Nanobody substitutions against ribosomal protein uS10

A helical methionine stands out in the site considered here on small ribosomal subunit protein uS10 from Acinetobacter baumannii. The starting nanobody meets it with CDR1, CDR2 and framework side chains, and nearby the target presents aliphatic residues from helices and strands, along with aspartates and a lysine.

The target sequence is: MSNQRIRIRLKSFDHRLIDQSAQEIVETAKRTGAQVCGPIPMPTRIERFNVLTSPHVNKDARDQYEIRTYKRLIDIVQPTDKTVDALMKLDLAAGVDVQIALG

The starting nanobody sequence is: QLQLQESGPGLVKPSETLSLTCTVSGGSVSVLGYYWGWIRQPPGKGLEWIGHIGLINIRHYNPSLENRVTISVDTSKNQFSLKLSSVTAADTAVYYCARLYYDNLEIDHRGQGTLVTVSS

Predicted structure:
């Protein structure tokens, strides 16, 4: 168990939520004595769409919509039993997708 | 030795919320490498995965049930729970709590099961 790492990948459409959630995870892990690498921002995915809003407007007067997916990586090194317990109690805001890998 | 025990009412009225608790003994609910989950078996049918919960309240639910299911953990009581809202007779089943391996979701340990009947 001494070589365990907890890798946490966050995704959200809301950059404020993802940064808040990342900070909560980092602070929680640090309080328990674990070492934390991150949060590391990963490349933001941007998808853009053109939607015509009126048939009477010329085609150059379009509404453009974009979807941005923000990503963060957190690596918790040598988590303690207190670290695991604290993470089991942690409840993040809705709108942040979390993936965890051990390794 | 790790043991899981289901508790809760055996009879629930239609449209109400089914609520079950799993008490974990011989080990901690706060553990790396495992999910804590709920599985059910309706009479005469196979096992159906309901959902599971892990670190940071990560929840995965069966898509057919996800609008009605909430799974929660109480680390201070070493318990996790299931709430299934708006039940019908189709929700009558034996309900099991389980500890699941992270990588393949296979059952590591399972409770004895508790029959929940949805009936007027």
């Amino acid at each position: 168990m001494s070589n365990q790492r907890i890798r946490i990948r966050l995704k959200s459409f809301d950059h404020r939520l993802i940064d808040q959630s990342a900070q909560e995870i980092v602070e929680t892990a640090k309080r328990t004595g674990a070492q934390v690498c991150g949060p590391i921002p990963m490349p933001t995915r941007i998808e853009r769409f053109n939607v015509l809003t009126s048939p009477h407007v010329n085609k150059d007067a379009r509404d453009q919509y974009e979807i941005r997916t923000y990503k963060r990586l957190i690596d918790i090194v040598q988590p303690t039993d207190k670290t695991v317990d604290a993470l089991m109690k942690l409840d993040l805001a809705a709108g942040v997708d979390v993936q965890i890998a051990l390794g | 030795q790790l043991q899981l025990q289901e508790s809760g009412p055996g009879l629930v009225k239609p449209s109400e919320t089914l609520s079950l608790t799993c008490t974990v003994s011989g080990g901690s609910v706060s553990v790396l490498g495992y999910y804590w989950g709920w599985i059910r078996q309706p009479p005469g049918k196979g096992l159906e995965w309901i959902g599971h919960i892990g670190l940071i309240n990560i929840r995965h639910y069966n898509p057919s049930l996800e609008n009605r299911v909430t799974i929660s953990v109480d680390t201070s009581k070493n318990q996790f729970s299931l709430k299934l809202s708006s039940v019908t007779a189709a929700d009558t089943a034996v309900y099991y709590c389980a500890r699941l391996y992270y990588d393949n979701l296979e059952i590591d340990h399972r409770g004895q099961g508790t029959l929940v009947t949805v009936s007027s």

Numbering runs sequentially along each chain and follows no antibody scheme. The methionine is target Met88. Every substitution is made in the binder, on the best design so far, called the template. All structures and binding effects here are computed estimates that still need confirming by experiment.

In trial 1, Val31Lys gives about the same predicted affinity as the template. This CDR1 position only grazes target Val84, whether it holds valine or lysine, which suggests that the charge can stay in solvent. Binder Thr75 gains a hydrogen bond to target Asp85, while binder Ser30 loses contact with target Met88. The template keeps valine.

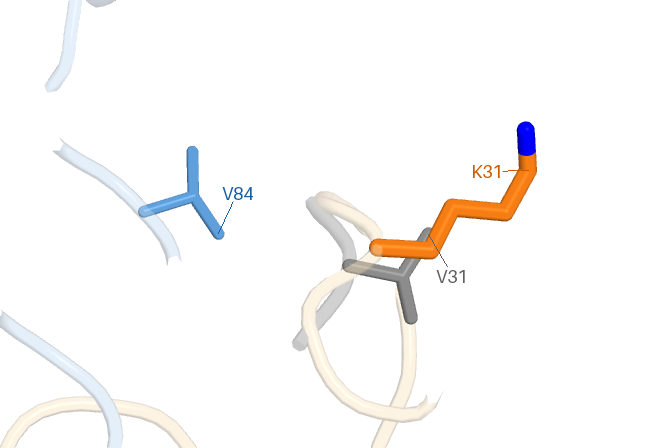
Val31Lys beside target Val84, with the old side chain in gray, the new one in orange and the target in blue. Throughout, dashed lines are the polar contacts of just the one model drawn; the text follows the consensus of the predictions, so the two can differ.

Once Asn57Tyr is made in trial 2, the modelled interaction remains about as strong as before. The CDR2 asparagine rests against target Asp91 and hydrogen-bonds to it. Tyrosine keeps the packing but trades that bond for one between its backbone and that of target Leu90, perhaps an even exchange. Asparagine stays.

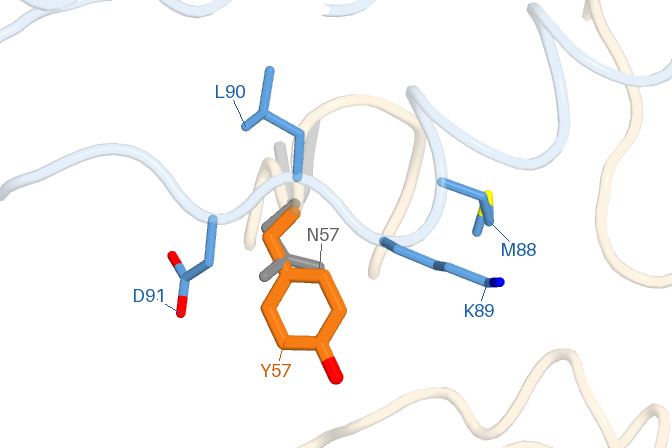
Asn57Tyr with target Met88, Lys89, Leu90 and Asp91.

Introduced in trial 3, Ile56Leu produces a gain in predicted binding and enters the template. The CDR2 isoleucine sits in a hydrophobic pocket formed by target Ile8, Ile25, Leu87, Leu90, Leu92 and Ile100, with a backbone hydrogen bond to Leu87. Leucine keeps all of this except the Leu92 contact, and neighboring binder Leu55 now reaches target Ile6. Moving the side chain's branch one carbon outward may let the loop settle more comfortably.

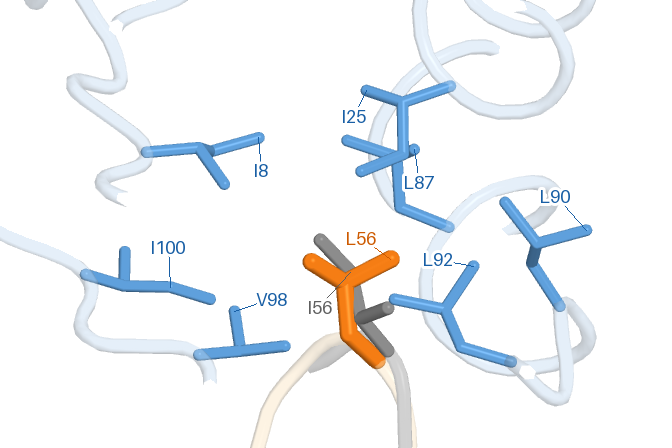
Ile56Leu among target Ile8, Ile25, Leu87, Leu90, Leu92, Val98 and Ile100.

In trial 4, Leu55Trp with Tyr102Phe gives a large loss of predicted affinity. In the template, binder Leu55 lies against target Ile6, Leu87, Met88 and Ile100, while Tyr102 in CDR3 covers target Ile100 and Leu102. The variant cannot be placed reliably on the target and is dropped. Tryptophan may be too bulky for the space, but its effect cannot be separated from the removal of the tyrosine hydroxyl.

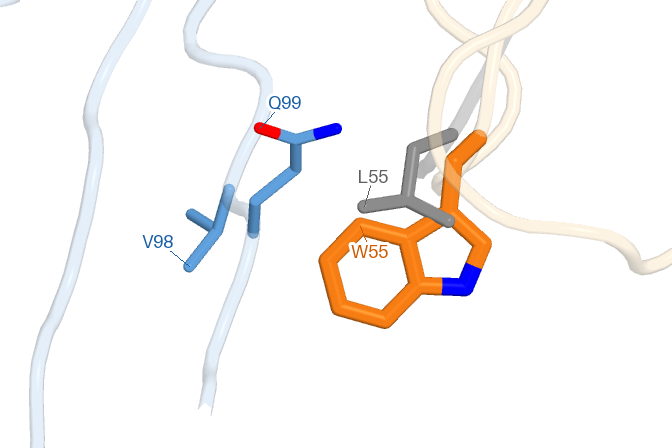
Leu55Trp with target Val98 and Gln99, the old binder laid onto the new pose.

Once Leu55Ser and Tyr102Ile are made in trial 5, the predicted interaction is severely undermined. Again there is no dependable bound arrangement, and neither substitution is kept. Serine would withdraw a nonpolar side chain from the patch around target Met88, and isoleucine would remove the ring from target Ile100 and Leu102. Either or both could be responsible.

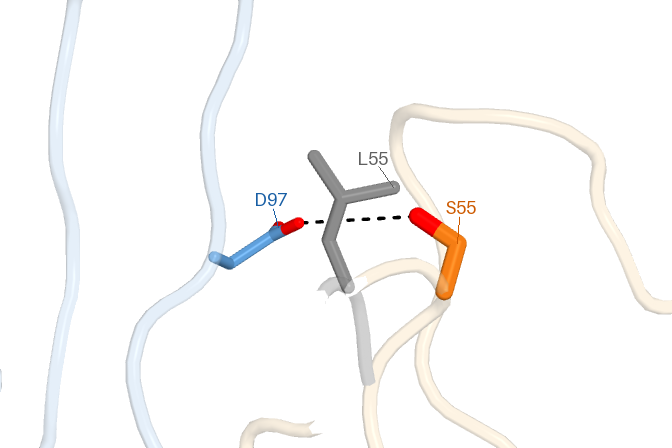
Leu55Ser with target Asp97, the old binder laid onto the new pose.

Introduced in trial 6, Ile58Leu produces a slight gain in computed binding and is carried forward. Both side chains at this CDR2 position lie against target Val98 and Ile100, a nonpolar strand surface suited to either. The contacts do not explain the small difference.

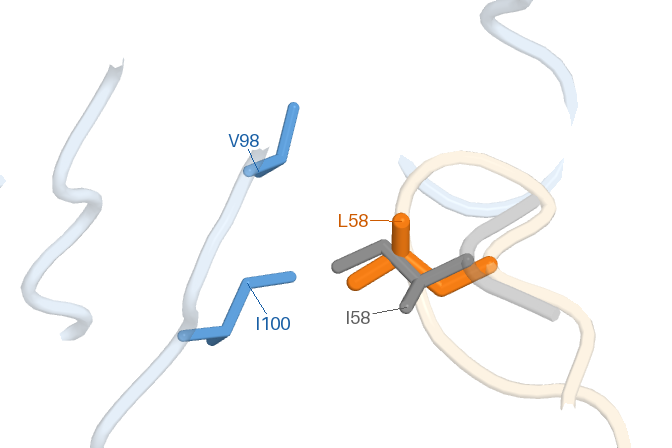
Ile58Leu beside target Val98 and Ile100.

In trial 7, Val31Thr with Asn57Gln raises predicted affinity, and both join the template. Threonine brushes target Val84 as valine does. Going into this trial, binder Asn57 hydrogen-bonds to target Asp91 and to the backbone of Met88 and Leu90; the longer glutamine bonds instead to the backbone of target Lys89. Binder Leu58 also eases away from target Val98 and Ile100. The new bond may have better geometry, but the contacts offer no clear explanation, and neither substitution can take the credit alone.

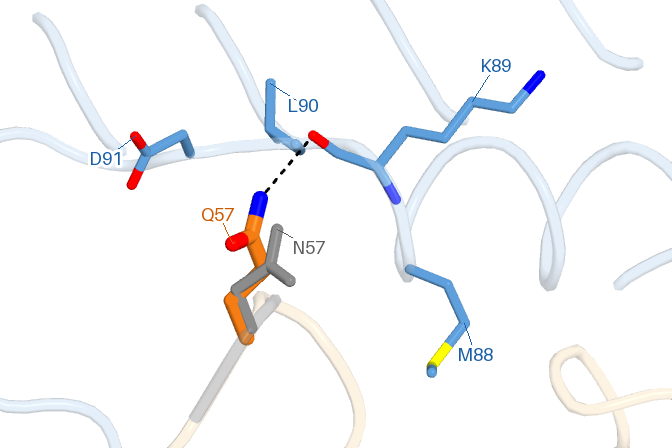
Asn57Gln with target Met88, Lys89, Leu90 and Asp91.

Once Thr31Tyr and Gln57Asn are made in trial 8, the modelled interaction is greatly weakened, so the template stands. Tyrosine still only skims target Val84. Asparagine gives up the bond to target Lys89 for one to the Leu90 backbone and contact with Asp91. Binder Leu58 regains its strand contacts, while binder Tyr102 loses target Ile100. Since earlier templates accommodate asparagine, the bulky tyrosine may contribute, though it is not tested alone.

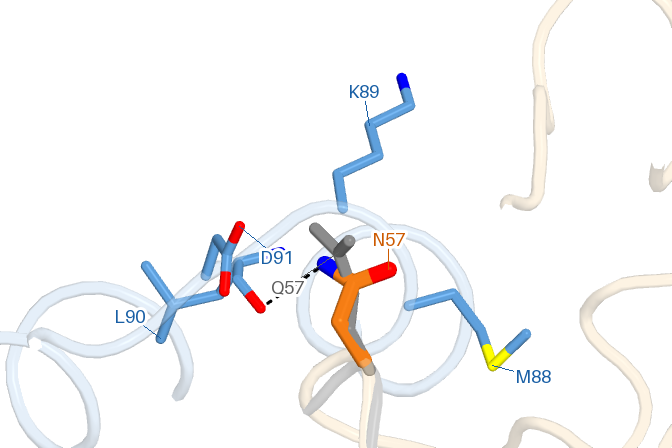
Gln57Asn with target Met88, Lys89, Leu90 and Asp91.

Introduced in trial 9, Leu56Ile produces no net change in predicted binding, and leucine stays. Isoleucine keeps the backbone bond and picks up target Leu92, but stops packing against target Leu87 and Leu90. The advantage of leucine in trial 3 therefore seems to depend on the surrounding binder residues, which have since changed.

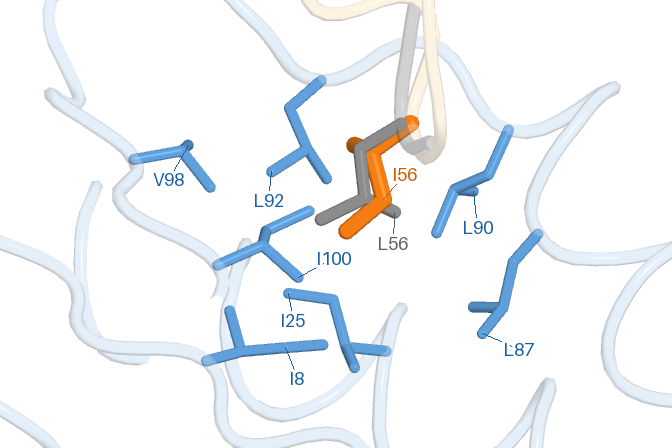
Leu56Ile among target Ile8, Ile25, Leu87, Leu90, Leu92, Val98 and Ile100.

In trial 10, Thr31Ile leaves predicted affinity level and is not adopted. Contact with target Val84 remains marginal. Binder Leu58 recovers target Val98 and Ile100, while binder Leu32 loses target Leu102. The threonine hydroxyl appears dispensable, as might be expected at the rim of the interface.

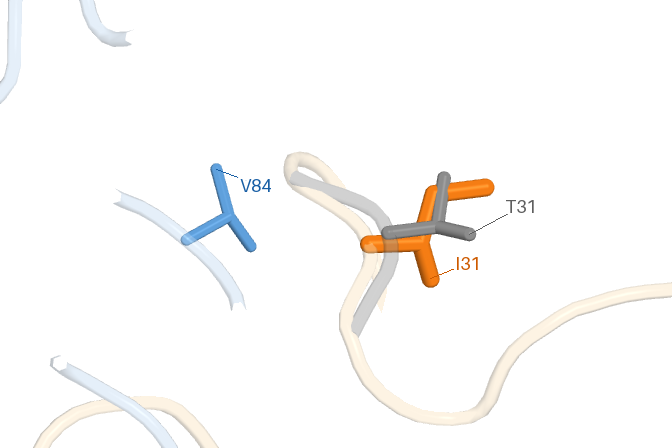
Thr31Ile beside target Val84.

Once Tyr102Asp is made in trial 11, the computed interaction is weakened, and tyrosine is retained. Its ring rests on target Ile100 and Leu102, whereas aspartate scarcely reaches the latter. This single substitution suggests that the CDR3 contact matters, and that a short, charged side chain is a poor cover for the nonpolar strand.

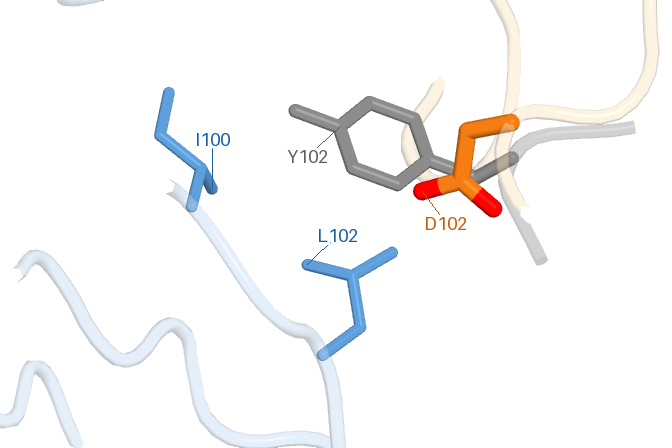
Tyr102Asp beside target Ile100 and Leu102.

Introduced in trial 12, Leu58Ile makes no appreciable difference to predicted binding, so leucine remains. In this template leucine only grazes target Val98, while isoleucine sits against both Val98 and Ile100. Closer packing here apparently adds little.

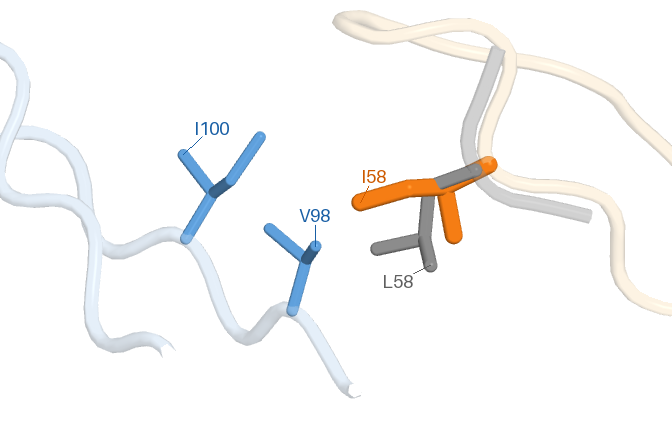
Leu58Ile beside target Val98 and Ile100.

In trial 13, Ser30His lowers predicted affinity and is set aside. The CDR1 serine lies against target Val84 and Asp85 and hydrogen-bonds to the aspartate. Histidine keeps the packing but loses the bond. Framework Thr75 bonds to target Asp85 instead and leaves target Lys89. A small hydroxyl probably fits against this helix better than an imidazole ring does.

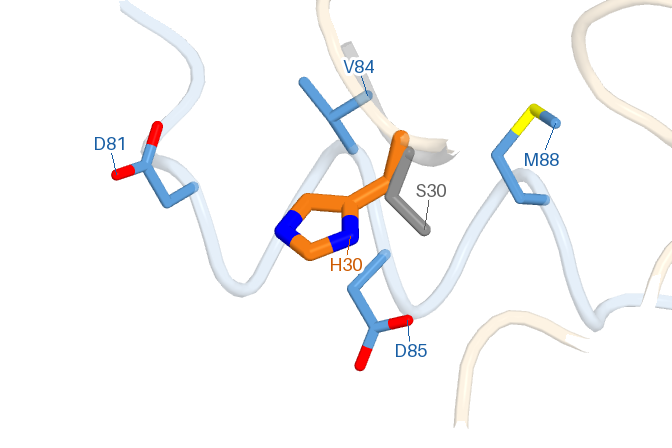
Ser30His with target Asp81, Val84, Asp85 and Met88.

Once Gln57Leu and Tyr101Ile are made in trial 14, the predicted interaction is much weaker, and neither is kept. Leucine touches target Met88, Leu90 and Asp91, but the bond to the Lys89 backbone disappears; binder Thr75 gains one to target Asp85. Binder position 101 makes no consistent target contact with either residue. The cost could come from losing the amide beside a polar stretch of the target, from disturbing the shape of CDR3, or from both.

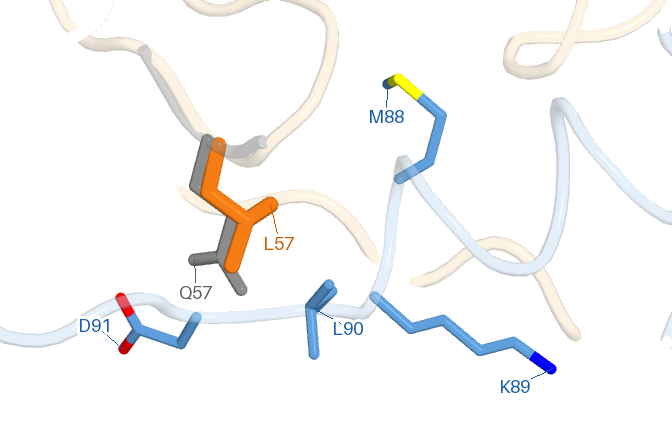
Gln57Leu with target Met88, Lys89, Leu90 and Asp91.

Introduced in trial 15, Leu58Glu produces a large loss in modelled binding and is discarded. Although the leucine makes only glancing contact with target Val98, the glutamate variant has no trustworthy placement on the target. A plausible reason is the cost of stripping water from a carboxylate beside target Val98 and Ile100, where both aliphatic residues are accepted.

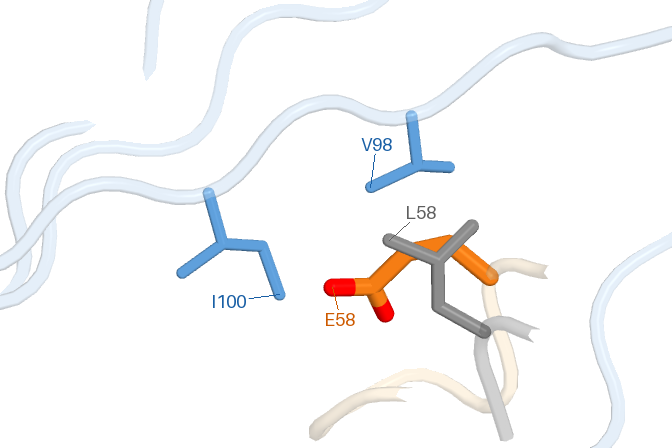
Leu58Glu with target Val98 and Ile100.

In trial 16, Leu55His sharply reduces predicted affinity, and the template is unchanged. Leucine lies against target Ile6, Met88 and Ile100, whereas the histidine complex is too uncertain for its contacts to be read. A polar ring probably suits this greasy patch poorly. The sensitivity of this position is consistent with trials 4 and 5, without establishing their cause.

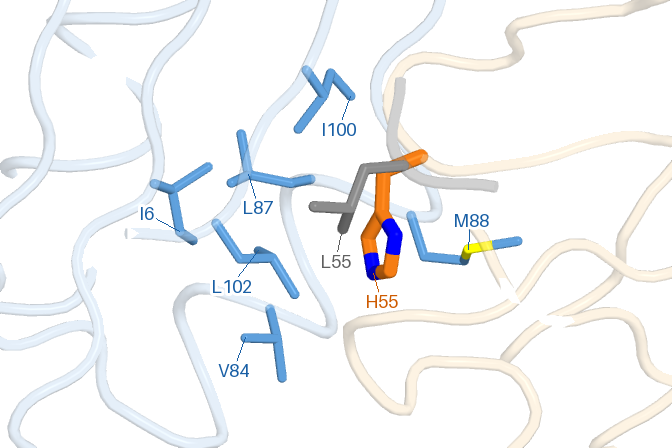
Leu55His with target Ile6, Val84, Leu87, Met88, Ile100 and Leu102.

Once Leu56Phe is made in trial 17, the computed interaction is weakened, and leucine is kept. Phenylalanine preserves the pocket contacts and backbone bond and adds target Leu92 and Val98, the latter also met by binder Leu58. However, binder Leu32 loses target Leu102, and binder Leu55 loses target Ile6. The larger ring may fill the pocket at the expense of the fit nearby.

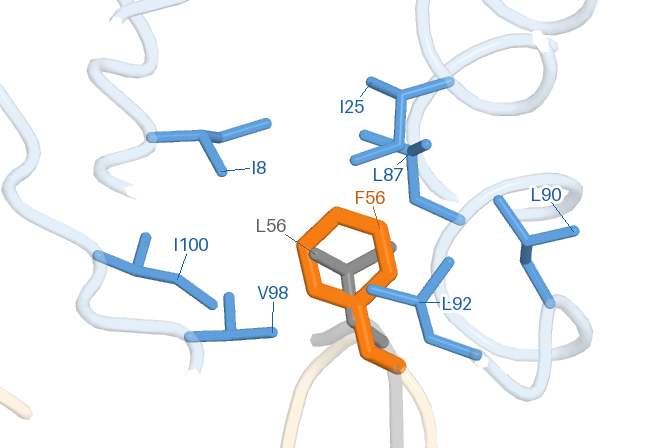
Leu56Phe among target Ile8, Ile25, Leu87, Leu90, Leu92, Val98 and Ile100.

The best design overall is the template from trial 7, carrying Val31Thr, Ile56Leu, Asn57Gln and Ile58Leu. It is predicted to bind far better than the starting nanobody, with moderate confidence in the modelled interface.

Its sequence is: QLQLQESGPGLVKPSETLSLTCTVSGGSVSTLGYYWGWIRQPPGKGLEWIGHIGLLQLRHYNPSLENRVTISVDTSKNQFSLKLSSVTAADTAVYYCARLYYDNLEIDHRGQGTLVTVSS

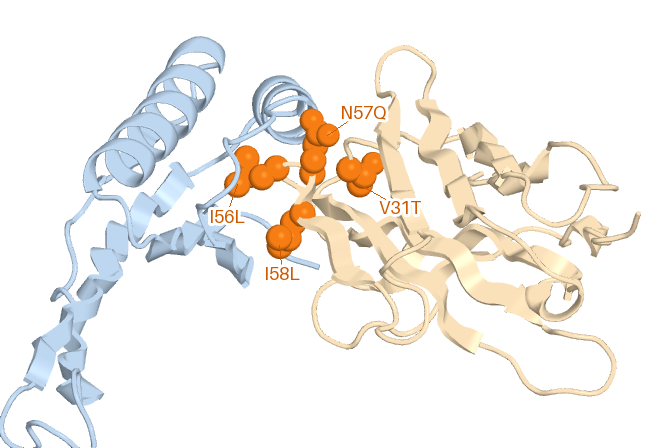
The whole final complex, with the target in pale blue, the binder in pale orange and the side chains that differ from the start as orange spheres.

The predictions favor a binder built around aliphatic side chains in CDR2. Leu55 covers target Ile6, Met88 and Ile100, while leucine or isoleucine at binder position 56 fills the pocket by target Ile8 and Ile25 and makes a backbone bond to target Leu87. Glutamine at 57, bonded to the target Lys89 backbone, belongs to the favored combination, although its own contribution is not isolated. Binder position 58 accepts leucine or isoleucine.

Around this core, the predictions favor binder Ser30 as a small hydrogen-bond partner for target Asp85, and binder Tyr102 over target Ile100 and Leu102. Binder Leu32, Val73 and Thr75 also make contact but remain untested, and position 31 tolerates valine, lysine, threonine or isoleucine. The binder substitutions to avoid are acidic residues at 58 or 102, histidine at 30 or 55, and phenylalanine at 56. Tryptophan or serine at 55, tyrosine at 31 and leucine at 57 are also suspect, though only on the evidence of paired substitutions.